The target was a nucleotidyltransferase substrate binding protein of the HI0074 family, from Bacillales. The binder, a nanobody, was modelled against a mostly helical site that included a short loop.

Target sequence: MEALTIKQQHFLRQYKDWLDQVVEALALVVQFYRDGHEEQGDGLLSETIAGFERFGEENMTMRIIFGQEEERAQEWEQFQQHIYIGQDIPSLTDPIEKIAYITKETLPAFQRWRTIVEATLSET

Starting nanobody: QVQLVESGGALVQPGGSLRLSCAASGFISSIRVLRWYRQAPGKEREWVAGIFVVGDSTSYEDSVEGRFTISRDDARNTVYLQMNSLKPEDTAVYYCAAALKLPSGGTEDYWGQGTQVTVSS

Residues were numbered sequentially along each chain, not by an antibody scheme. The site mixed acidic target residues (D88, E97, E105) with the basic K104 and the hydrophobic surfaces of I85, L92, A100 and Y101. All structures were computed, and each change in binding reflected a prediction of the variant's interface, not a measurement. Each step applied one or two swaps to the incumbent, the best nanobody so far.

The first step was K101T in CDR3, where the binder's lysine only grazed target D88. The variant underperformed the starting design in silico. It could not be placed reliably on the target, a result that so marginal a contact did not explain.

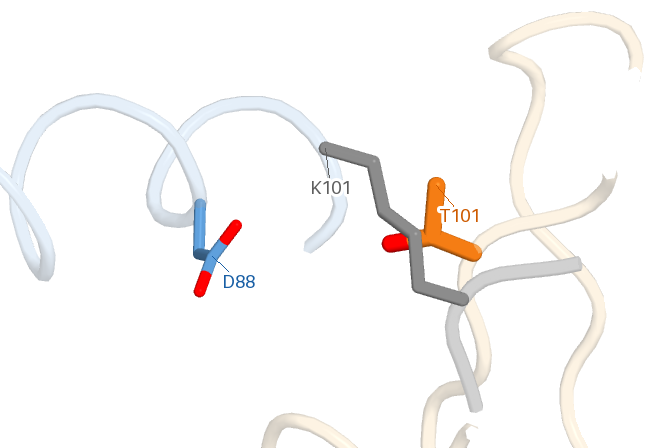
K101T beside target D88, with the old side chain in gray, the new one in orange and the target in blue. Only one of the repeated predictions is pictured each time, with dashes for its possible hydrogen bonds; the description keeps to bonds found in a majority of the models.

R35D replaced a CDR1 arginine that hydrogen-bonded to target T93 and formed a salt bridge with E97. This swap underperformed in silico and gave no dependable binding geometry. Reversing the charge probably turned attraction to E97 into repulsion.

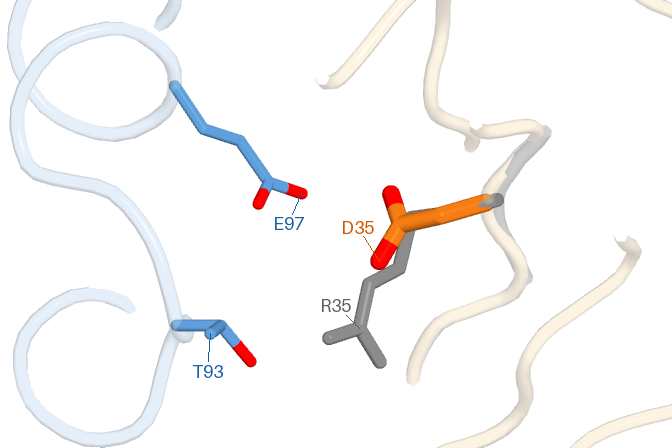
R35D with target T93 and E97.

In CDR2, S57K exchanged a serine that hydrogen-bonded to target E105. It outperformed the starting design in silico and became the incumbent. The lysine hydrogen-bonded to target Q78 and Q81 and lay against Q81, H82, I85 and Y101. Its length apparently let it cover a helical surface beyond the reach of serine.

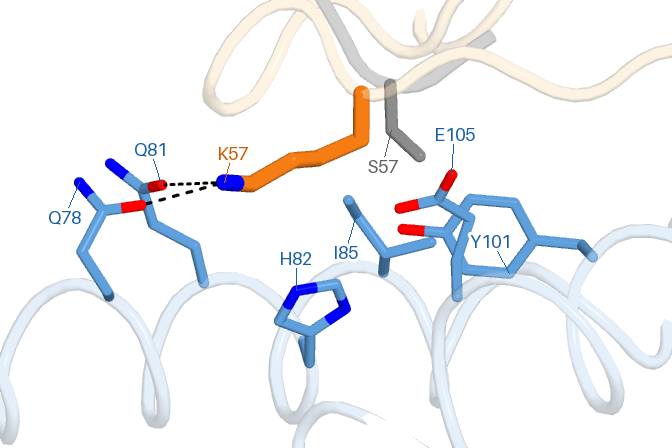
S57K among target Q78, Q81, H82, I85, Y101 and E105.

Next came T58H, at a CDR2 threonine that brushed target Y101 and E105. The variant was about level with the incumbent in silico and was not kept. Histidine stayed just as peripheral. Binder S59 gained contact with target A100 while binder R35 lost its packing against E97, shifts that may have offset each other.

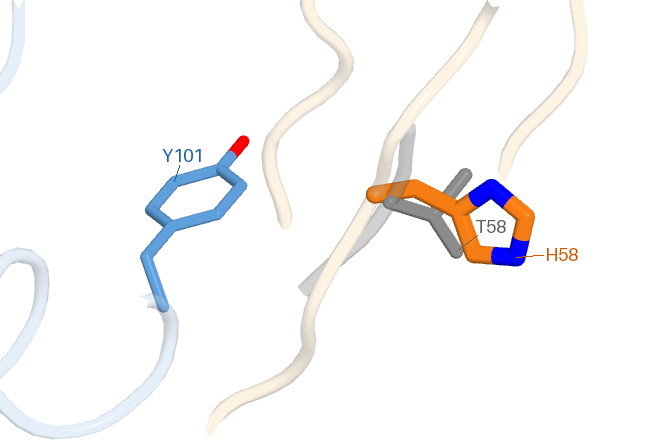
T58H near target Y101.

The fifth step combined F52Y and K57F in CDR2. Binder F52 had rested against target I85, L92 and Y101, while K57 reached Q78, Q81, H82, I85 and Y101. The pair outperformed the incumbent in silico, and both swaps were carried forward. Y52 kept I85 and Y101, left L92, and both touched and hydrogen-bonded to D88; F57 covered Q81, H82, I85 and E105. Elsewhere, binder R32 and S59 gained hydrogen bonds to target S91 and the A100 backbone, respectively, while binder R35, Y60 and T107 lost contacts. A hydroxyl facing a carboxylate and a ring lying along the helix were both plausible benefits, but neither was isolated.

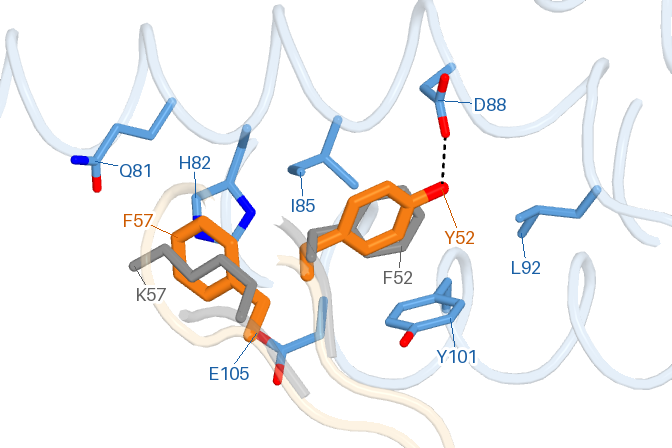
F52Y and K57F with target Q81, H82, I85, D88, L92, Y101 and E105.

R32K and F57S were then made together. The CDR1 arginine had formed a salt bridge with target D88 and a hydrogen bond with S91, and the phenylalanine had covered Q81, H82, I85 and E105. In silico, the variant underperformed by a wide margin. No reliable complex emerged; the loss of arginine's branched hydrogen-bonding group, of the aromatic surface, or of both could have been responsible.

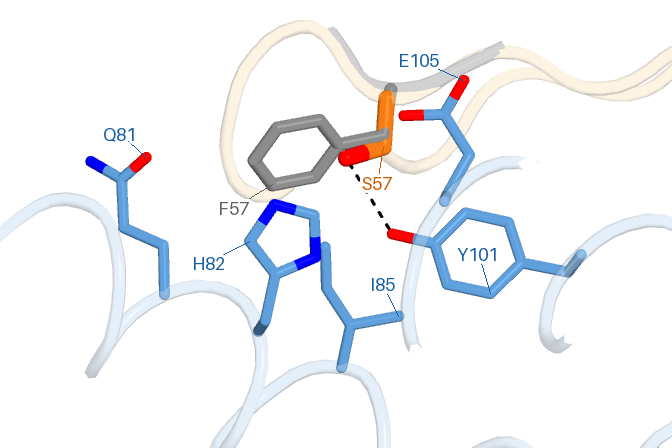
F57S facing target Q81, H82, I85, Y101 and E105.

S59D altered a CDR2 serine that sat against target A100 and Y101 and hydrogen-bonded to the A100 backbone. It underperformed heavily in silico, and its placement was uncertain. A carboxylate would probably be costly to bury in this close contact, particularly near the acidic target E97.

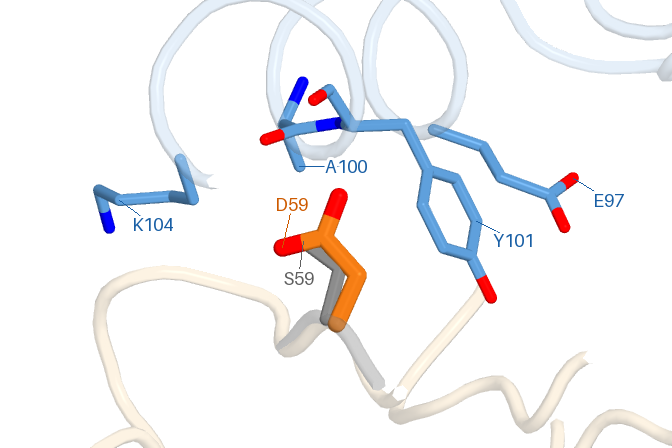
S59D with target E97, A100, Y101 and K104.

The eighth step paired T58H, at the threonine skimming target Y101 and E105, with S59W, at the serine against A100 and Y101. The result greatly underperformed the incumbent in silico and had no well-defined pose. Because T58H alone had been neutral in an earlier design, the likelier cause was a tryptophan too bulky for the space.

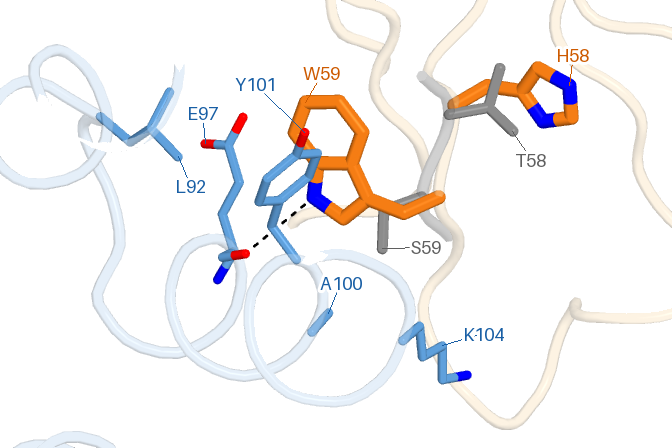
T58H and S59W with target L92, E97, A100, Y101 and K104.

Y52F was combined with P103G. The tyrosine had touched target I85 and Y101 and hydrogen-bonded to D88, whereas the CDR3 proline had no consistent target contact. Together the swaps underperformed severely in silico, leaving the complex unresolved. Removing the hydroxyl would forfeit the D88 bond, and glycine might have loosened CDR3, but the effects could not be separated.

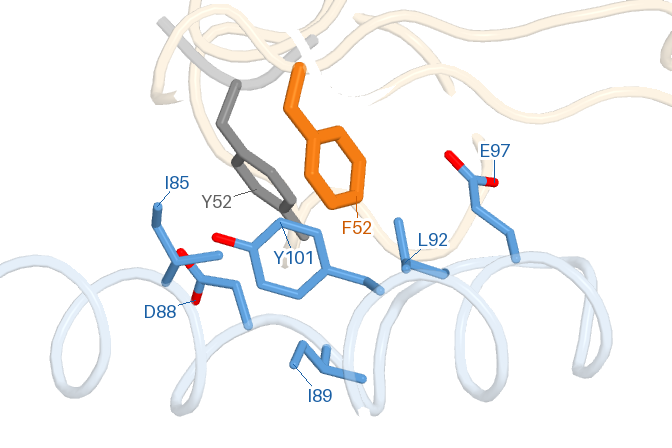
Y52F among target I85, D88, I89, L92, E97 and Y101.

In CDR3, T107Q lengthened a residue that made only glancing contact with target S91. The variant strongly underperformed in silico and could not be positioned with confidence. The threonine's contacts offered no explanation for so large an effect.

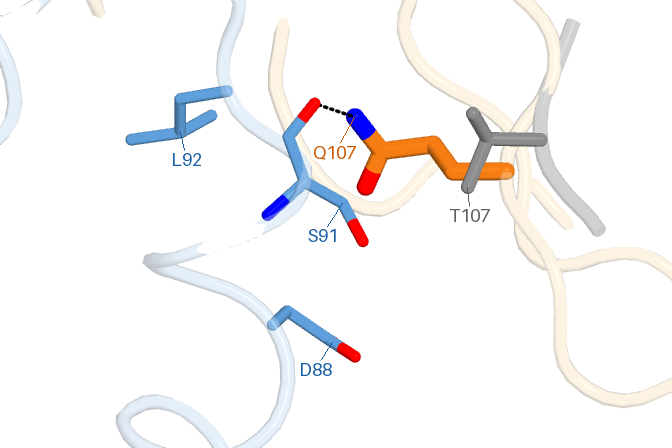
T107Q near target D88, S91 and L92.

The eleventh step joined F57S, at the ring covering target Q81, H82, I85 and E105, with T58P, at the threonine on the fringe of Y101 and E105. This combination underperformed in silico. S57 made only a backbone hydrogen bond to target Y101, and P58 remained peripheral. Lost packing at position 57 was a likely reason, although proline may also have constrained the backbone.

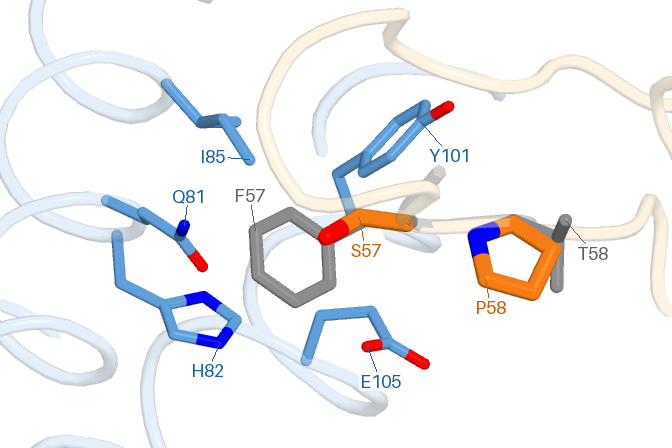
F57S and T58P with target Q81, H82, I85, Y101 and E105.

Y52N substituted an amide for the phenol that contacted target I85, D88 and Y101. In silico it underperformed the incumbent by a large margin, with no trustworthy pose. Asparagine can form hydrogen bonds, but it was probably too short to reach D88 and too polar to replace the ring against I85 and Y101.

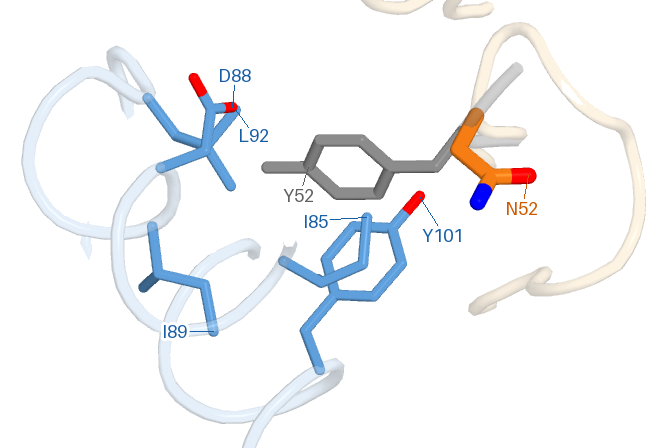
Y52N with target I85, D88, I89, L92 and Y101.

V54Q changed a CDR2 valine nestled against target Q81, Y84 and I85. The swap underperformed sharply in silico, and no convincing arrangement was predicted. This largely nonpolar patch seemed to suit a compact hydrophobic side chain better than a longer, flexible amide.

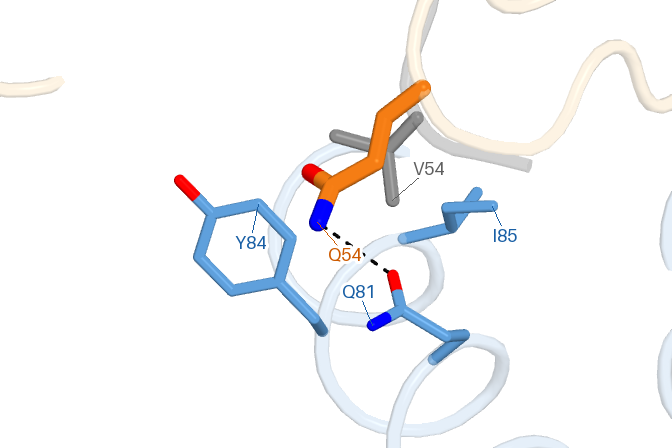
V54Q facing target Q81, Y84 and I85.

S59A removed the hydroxyl from the serine that touched target A100 and Y101 and bonded to the A100 backbone. It outperformed the incumbent in silico and was retained. Alanine kept both packing contacts without the hydrogen bond. That bond may not have repaid the cost of burying a polar group, and a snug nonpolar site would also fit the aspartate and tryptophan results.

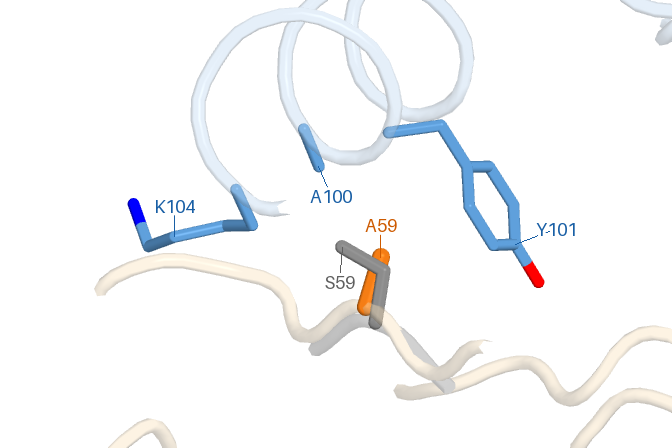
S59A beside target A100, Y101 and K104.

R32K and Y52F together altered two partners of target D88: the arginine, which also bonded to S91, and the tyrosine, which also lay against I85 and Y101. The double swap underperformed drastically in silico. K32 held no persistent target contact, and F52 retained only I85. Losing both links to D88 probably destabilized this side of the interface, although the share of each swap was unknown.

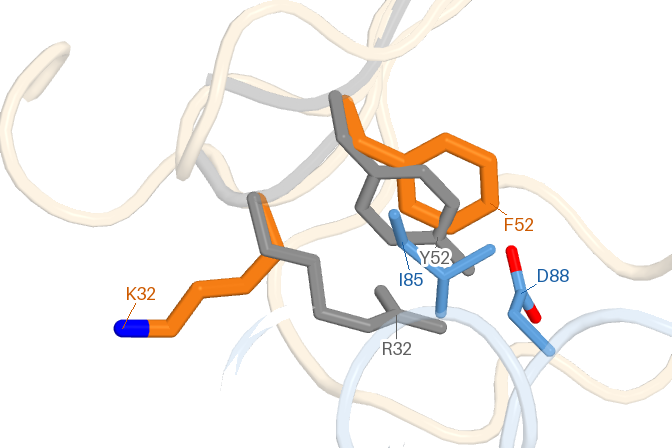
R32K and Y52F with target I85 and D88.

The best design overall came from step 14 and carried F52Y, S57F and S59A relative to the start. It far outperformed the starting nanobody in silico, and its interface was predicted with confidence.

Final nanobody: QVQLVESGGALVQPGGSLRLSCAASGFISSIRVLRWYRQAPGKEREWVAGIYVVGDFTAYEDSVEGRFTISRDDARNTVYLQMNSLKPEDTAVYYCAAALKLPSGGTEDYWGQGTQVTVSS

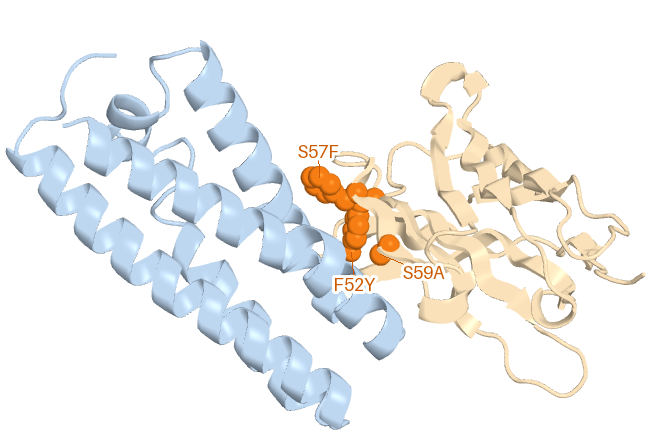
The final complex, with the target in pale blue, the binder in pale orange and side chains that differ from the start as orange spheres.

For this target, the predictions favored a CDR2 that covered the helices with nonpolar side chains of suitable size. Binder position 52 did best as tyrosine, spanning target I85 and Y101 and bonding to D88, and position 57 as a large residue, here phenylalanine, reaching Q81, H82 and I85. A compact valine suited position 54, and alanine suited position 59 against target A100 and Y101. Complementary charges surrounded this core, with binder R32 and R35 paired to target D88 and E97. In the framework, binder W47 contacted target I96, E97 and A100, and binder E65 paired with target K104, though neither position was varied.

The predictions disfavored acids at binder positions 35 and 59 and polar amides at 52 and 54. Paired swaps also argued, less directly, against bulk at 59, serine at 57, and giving up R32 together with the Y52 hydroxyl. In CDR3, K101 and T107 were preferred to the replacements tried, despite having little contact with the target.